Q: The target is uracil-DNA glycosylase from an unclassified Polynucleobacter, possibly just one domain: MAIFSAADIPADWRQLLGDFIESREWQNLQKNVQALIENGDASICPKPENFFKALSLTPLSKVKVVILGQDPYHSPGLAQGLAFSIPSSIPTNSRQFPSSLRNISKALAIEGFGSLTNGDLHHWAEQGVLLLNTALSVKLGEAGSHVNLGWRPLIDRLILDLAQSKPNLVWMLWGGHAQSKLSLIESGEHQLVLQS

The starting design is an 82-residue minibinder: SKKNLREGKDIVILAIALHAQMYREREKKKKKKGGKKKKKDIVLKITIEDEDKVEKFIVKADDKEMAKKLKKFLRNLGIKVQ

Structure prediction before any mutation:
Amino acid sequence: MAIFSAADIPADWRQLLGDFIESREWQNLQKNVQALIENGDASICPKPENFFKALSLTPLSKVKVVILGQDPYHSPGLAQGLAFSIPSSIPTNSRQFPSSLRNISKALAIEGFGSLTNGDLHHWAEQGVLLLNTALSVKLGEAGSHVNLGWRPLIDRLILDLAQSKPNLVWMLWGGHAQSKLSLIESGEHQLVLQS
Amino acid sequence: SKKNLREGKDIVILAIALHAQMYREREKKKKKKGGKKKKKDIVLKITIEDEDKVEKFIVKADDKEMAKKLKKFLRNLGIKVQ
């Protein structure tokens, strides 16, 4: 049975979080996530080993763009630990292909970057796009089901510490939920905020 | 072009361009409701140079205030913008 702990956070990001990993809020999140895993991780999206995939693929030193999502895809087989990203095996004409990615693909084509050939955004993450959801898990089939699990204090602290430690980041805030993070982002210097 | 995504500067331009297009789509939906006259586009011309190539991008800004913010941000990163 897998143990959920601060060691699952990549070392550079864990160092950024500092004393948060000793906080009551961290301990509460750890307890709640551990209980979910022990009750059966097949009902958790994404798989627990992928909760911090965005942080693993985008080292702190390489972050240039942050795109905030809300929670992982709750449909079977879609969530991979990167906001908006889905497995490359899902065809672009499939009903499983999310409308958000269709909109992104269309916008990229119009702007001259070419349409997405598939929904896997792994290569964006490797080039410095932090594809970060504000809740890192969801119950299979139940959108928003883990909003009270304790992810918010962790993600708020990450956003605050990132904005304060790295100037000149681009933040893409889509929707009202992402707008609630604006004061955390603006605490840092020279941040470019793109809202819609 | 997919090869424009190799440089960190290219990913910043992609993000800005993506936002600009999504903003325009949102404005189209508002115009169906309100019938407002279309405003003239505010265009930024962005040049990225490296050892091998010079690449140019055209990005439409939301409004004058956003165009000012984008120019300041890009110039602060050493990216040529007009």

Where do they meet?

A: The binder's first helix lies across a largely hydrophobic target surface including Val65, Leu108, Phe113, Trp124, Met172 and Trp174, bordered by Lys64 and Glu111. Its second helix meets the target's Asn168, Val170, Leu192 and Leu194. All structures and outcomes here are computed, not measured. Each trial edits the best binder so far, called the reference.

Q: Trial 1 puts alanine in place of Leu5, methionine in place of Ile11, lysine in place of Ala15 and serine in place of Ala17. What happens?

A: Predicted binding is greatly reduced, and the binder cannot be placed reliably. In the reference, Ala15 sits against the target's Val65 and Met172, so lysine may force a charge into a hydrophobic spot. The other edits could also contribute.

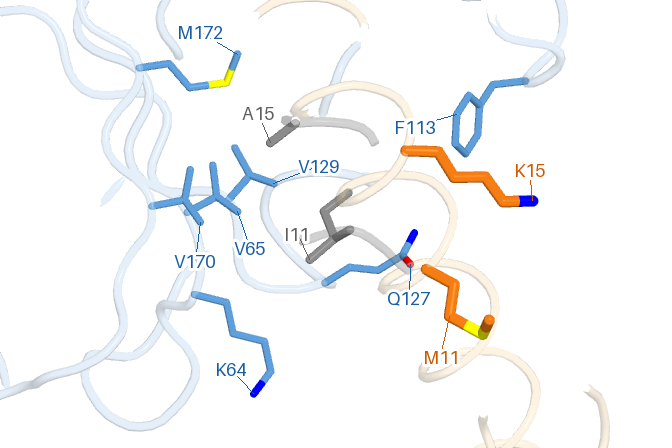
Lysine in place of Ala15 and methionine in place of Ile11, overlaid on the reference pose near target Lys64, Val65, Val129 and Met172, with old side chains gray, new ones orange and target residues blue. Throughout, dashed lines are the polar contacts of just the one model drawn; only those that persist from model to model count as bonds in the text.

Q: What about trial 2, with lysine in place of Glu7, phenylalanine in place of Leu14 and alanine in place of Leu77?

A: Predicted affinity is lower. Phenylalanine keeps leucine's partners on the target, Leu108, Phe113 and Trp124, while Ala77 only grazes the target's Asn168 and binder Met66 loses target Leu194. Other contacts form, though, so the cause is unclear.

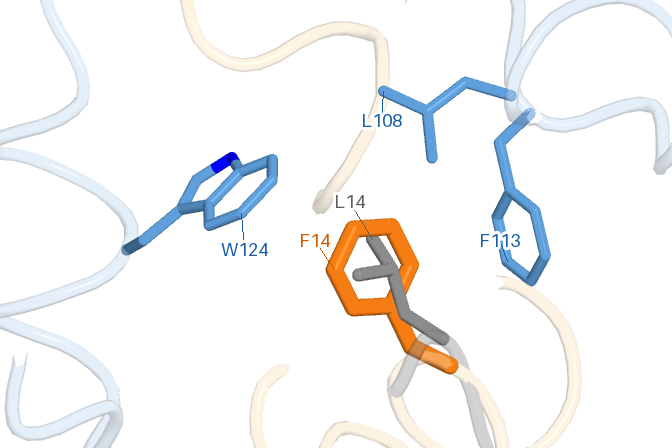
Phenylalanine in place of Leu14, beside target Leu108, Phe113 and Trp124.

Q: Trial 3 has histidine in place of Leu14, leucine in place of Ala15, lysine in place of Gln21 and phenylalanine in place of Lys69. How does it fare?

A: The set is predicted to weaken binding sharply, leaving no dependable model of the complex. Histidine brings polarity to Leu14's hydrophobic site, and leucine adds bulk where alanine meets the target's Val65 and Met172. Either might be costly, but neither is isolated.

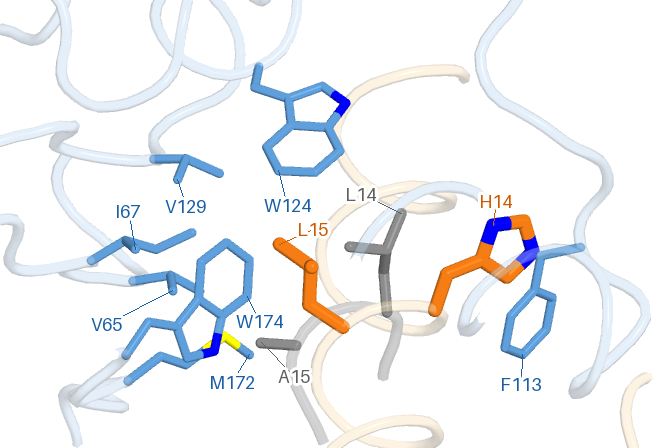
Leucine in place of Ala15 and histidine in place of Leu14, near target Val65, Phe113, Trp124 and Met172.

Q: Trial 4 brings glutamate in place of Asn4, isoleucine in place of Val12, arginine in place of Gln21 and arginine in place of Asn76. What is the result?

A: Predicted binding is improved, and this becomes the reference. Arg21 keeps glutamine's contacts with the target's Ala107, Ile110 and Glu111, adding a salt bridge to that glutamate. Arg76 trades a hydrogen bond with target Asn168 for one with target His190, and lies against both. Ile12 settles against the target's Lys64 and Val170, which valine only brushes, while Glu4 has no lasting contact. The credit belongs to the group.

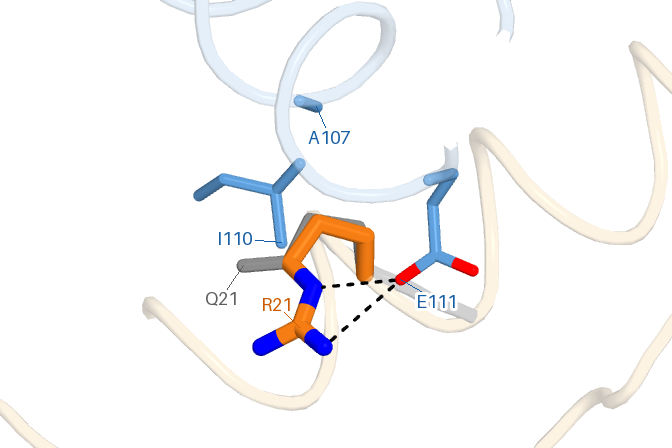
Arginine in place of Gln21, beside target Ala107, Ile110 and Glu111.

Q: And trial 5, with valine in place of Ile12, valine in place of Leu14 and alanine in place of Leu18?

A: Predicted affinity is far lower. All three side chains shrink. Val14 keeps the target's Phe113 but loses Leu108 and Trp124, Ala18 gives up leucine's close fit with target Ile104, Leu108 and Trp174, and Val12 makes only glancing contact. The hydrophobic surface is probably left underfilled.

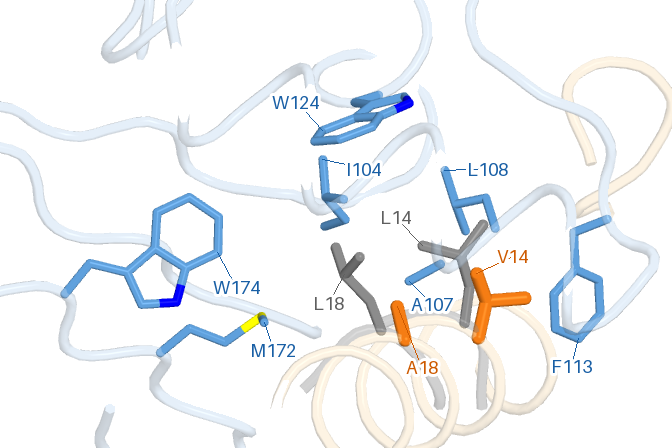
Alanine in place of Leu18 and valine in place of Leu14, near target Ile104, Leu108, Phe113, Trp124 and Trp174.

Q: Trial 6 uses tyrosine in place of Leu14, aspartate in place of Phe73 and serine in place of Arg76. What follows?

A: Predicted binding is heavily reduced, and the binder's position becomes uncertain. In the reference, Phe73 covers the target's Asn168, Leu169, Val170 and Leu192, a mostly nonpolar patch that seems ill suited to aspartate. Serine may fall short of target His190, and tyrosine brings a hydroxyl into Leu14's hydrophobic site.

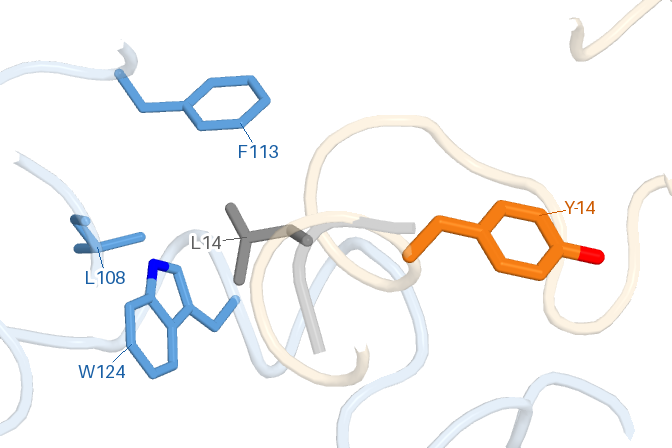
Tyrosine in place of Leu14, beside target Leu108, Phe113 and Trp124.

Q: How about trial 7, with phenylalanine in place of Leu5, tyrosine in place of Phe57, aspartate in place of Lys69 and lysine in place of Leu77?

A: These edits are predicted to weaken binding greatly, and no trustworthy arrangement emerges. In the reference, Phe57 reaches from a binder strand to the target's Phe113, while Leu5 and Leu77 meet target Gln127 and Asn168. Those contacts don't reveal which edit matters.

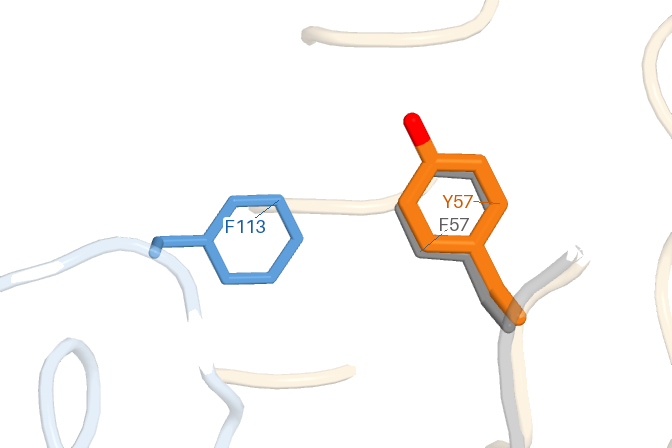
Tyrosine in place of Phe57, beside target Phe113.

Q: Trial 8 puts valine in place of Leu5, threonine in place of Ile11 and glutamate in place of Ile16. What comes of it?

A: Predicted affinity is much lower, with the binding geometry unresolved. Ile11 and Ile16 rest against the target's Val129 and Leu192 in the reference. A hydroxyl and a carboxylate are costly to bury against such hydrocarbon side chains, which may explain the loss.

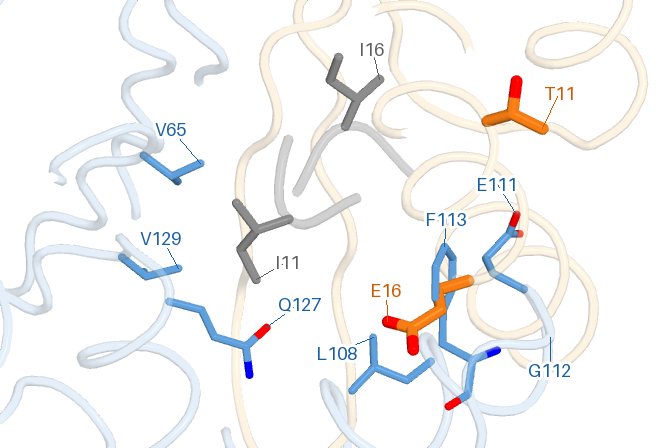
Threonine in place of Ile11 and glutamate in place of Ile16, overlaid on the reference pose, with target Val65, Phe113 and Val129 among the residues drawn.

Q: What does glutamate in place of Asp52 do in trial 9?

A: Predicted binding is essentially unchanged, and the reference stays. The edit preserves the charge in a binder loop, and neither side chain makes persistent contact with the target.

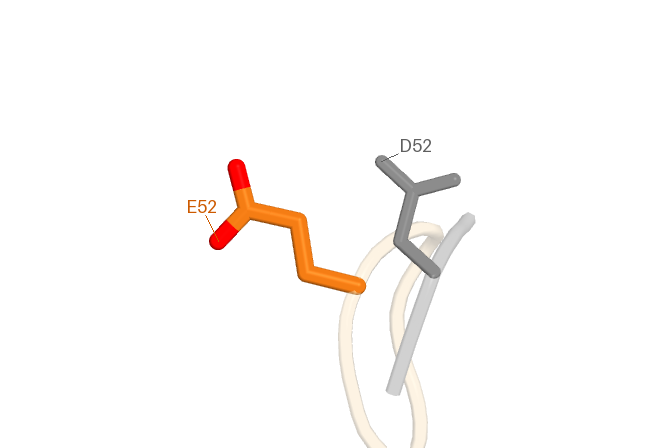
Glutamate in place of Asp52, with no target residue close enough to draw.

Q: And leucine in place of Phe73 in trial 10?

A: This edit alone is predicted to weaken binding severely, and the complex can no longer be modelled with confidence. Leucine is still hydrophobic, so that property is apparently not enough. The broad, flat ring probably spans the target's Asn168, Leu169, Val170 and Leu192 in a way that a smaller, branched side chain cannot.

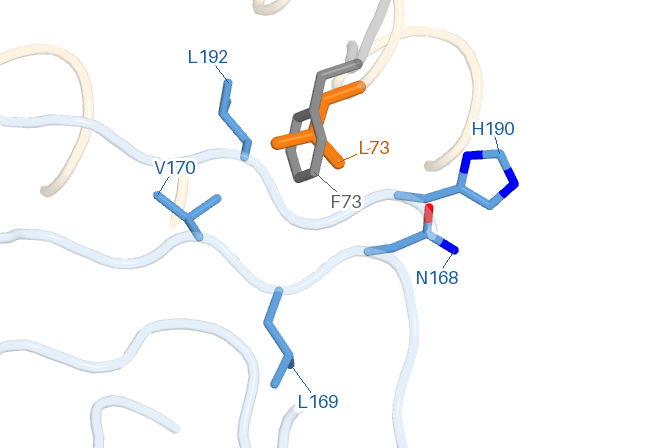
Leucine in place of Phe73, near target Asn168, Leu169, Val170 and Leu192.

Q: Trial 11 has aspartate in place of Glu7, phenylalanine in place of Leu14, leucine in place of Ala15 and leucine in place of Arg21. How does it do?

A: Predicted binding is greatly reduced. Leu21 loses the target's Ile110 and the salt bridge to Glu111. Phe14 keeps the same partners, and Leu15 reaches beyond alanine's to target Ile67, Trp124 and Val129. Meanwhile, binder Ile12 loses target Val170, and binder Ile16 shifts from target Leu192 to Leu194. The extra bulk may nudge the helix aside, so touching more residues need not mean fitting better.

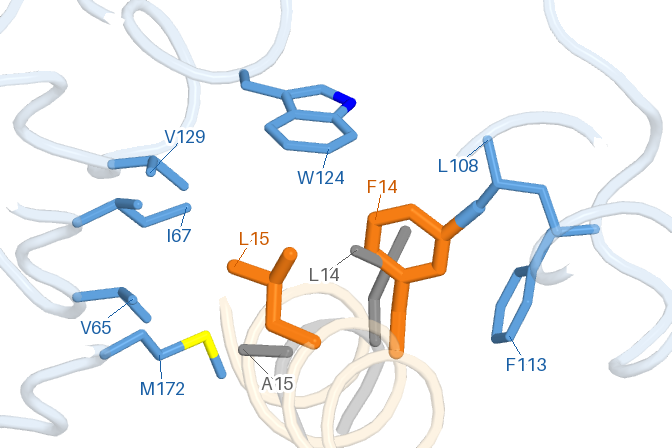
Leucine in place of Ala15 and phenylalanine in place of Leu14, near target Val65, Ile67, Phe113, Trp124 and Val129.

Q: Trial 12 brings serine in place of Ala15, glutamine in place of Arg26, isoleucine in place of Phe73 and leucine in place of Arg76. What happens?

A: Predicted affinity is far lower, and the binder's placement is unreliable. Losing the Phe73 ring is a likely cause, given trial 10. Leu76 also cannot make arginine's hydrogen bond to the target's His190, and Ser15 adds polarity beside target Val65 and Met172.

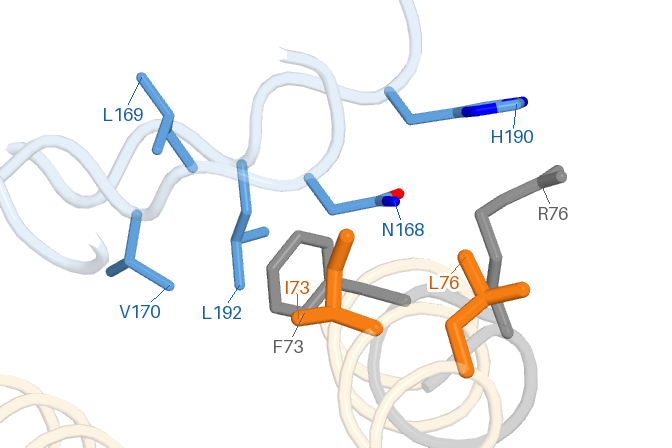
Isoleucine in place of Phe73 and leucine in place of Arg76, near target Asn168, Val170, His190 and Leu192.

Q: What about methionine in place of Leu14 in trial 13?

A: Predicted binding is improved, making this the new reference. Methionine meets the same target residues, Leu108, Phe113 and Trp124, so the contacts alone don't explain the gain. Its flexible, unbranched chain may fit between them better than leucine, short valine or a rigid ring, although valine and the rings appear only alongside other edits.

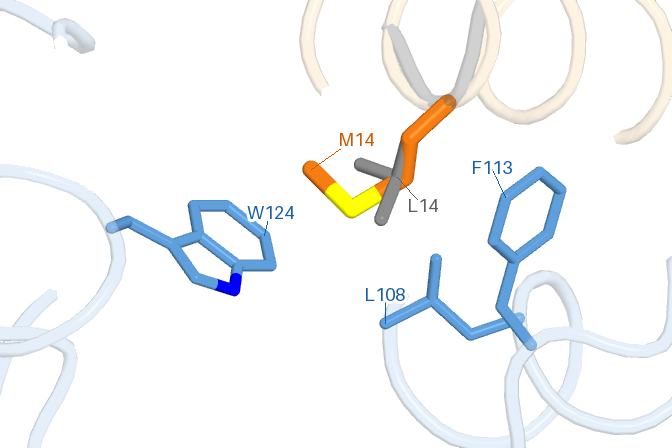
Methionine in place of Leu14, beside target Leu108, Phe113 and Trp124.

Q: Trial 14 puts glutamate in place of Gly8, methionine in place of Ala20 and lysine in place of Tyr23. What is the result?

A: The combination is predicted to strengthen binding and is carried forward as the reference. Glu8 forms a salt bridge with the target's Lys64, which glycine scarcely reaches. Lys23 meets target Ser196, whereas tyrosine has no stable partner, and position 20 still makes no regular contact. Binder Leu18 gains target Trp124 and binder His19 hydrogen-bonds to target Trp174, though binder Ile12 loses target Val170. The salt bridge plausibly helps but is not tested alone.

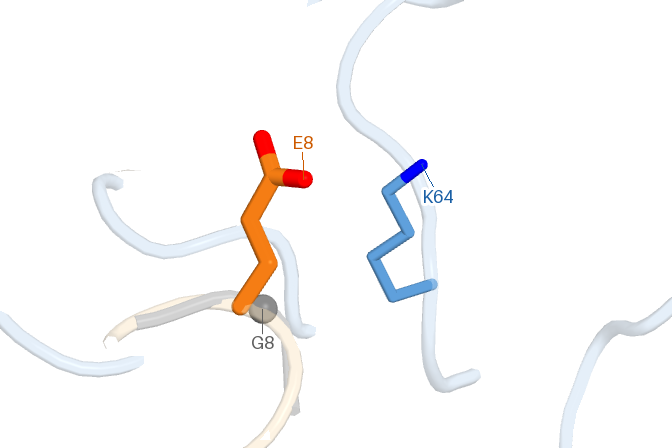
Glutamate in place of Gly8, beside target Lys64.

Q: And trial 15, with threonine in place of His19, aspartate in place of Glu25, leucine in place of Arg26 and lysine in place of Met66?

A: Predicted affinity is much lower. Thr19 keeps the hydrogen bond to the target's Trp174 and the contact with Leu194, but loses histidine's hold on Gln195 and Ser196. Leu26 drops arginine's hydrogen bond to target Ser196, Lys66 lacks methionine's contact with target Leu194, and Asp25 loses a faint touch on target Ile110. Together, these edits seem to loosen this end of the interface.

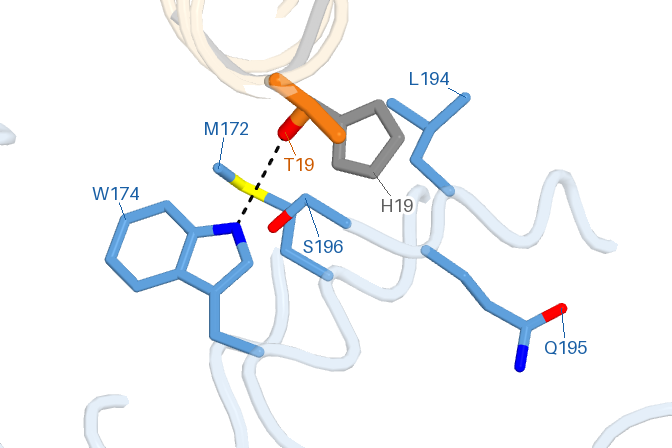
Threonine in place of His19, near target Trp174, Leu194, Gln195 and Ser196.

Q: Which design is best overall?

A: The one from trial 14, which also carries the edits of trials 4 and 13. Its predicted binding is greatly improved over the start, and its interface is modelled with confidence: SKKELREEKDIIIMAIALHMRMKREREKKKKKKGGKKKKKDIVLKITIEDEDKVEKFIVKADDKEMAKKLKKFLRRLGIKVQ

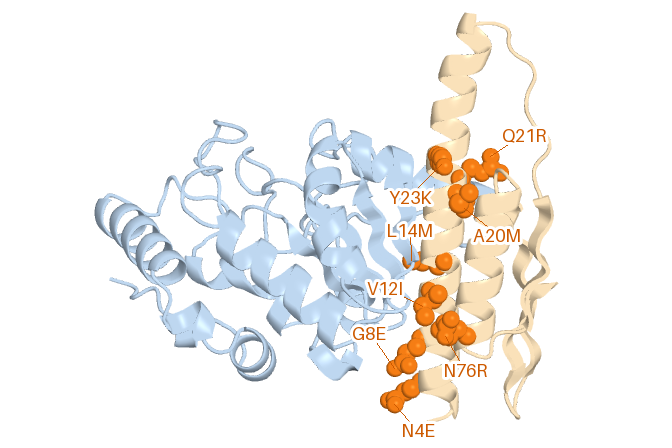
The final complex, with the target pale blue, the binder pale orange and side chains that differ from the start as orange spheres.

Q: What does this target want from a binder?

A: The predictions favor a well-fitted hydrophobic face on the first helix: Met14 against the target's Leu108, Phe113 and Trp124, Leu18 reaching target Ile104 and Trp174, a small Ala15, and nonpolar Ile11 and Ile16. On the second helix, they favor the Phe73 ring over target Val170 and Leu192. Around this core, they favor binder Glu8 and Arg21 opposite target Lys64 and Glu111, with binder His19, Arg26 and Arg76 hydrogen-bonding to target Trp174, Ser196 and His190, respectively.

They disfavor replacing the binder's Phe73, shrinking positions 14 and 18, crowding position 15 and putting polar groups into the hydrophobic face. Only the preferences for Met14 and Phe73 over leucine rest on single edits; the others are inferred from combinations.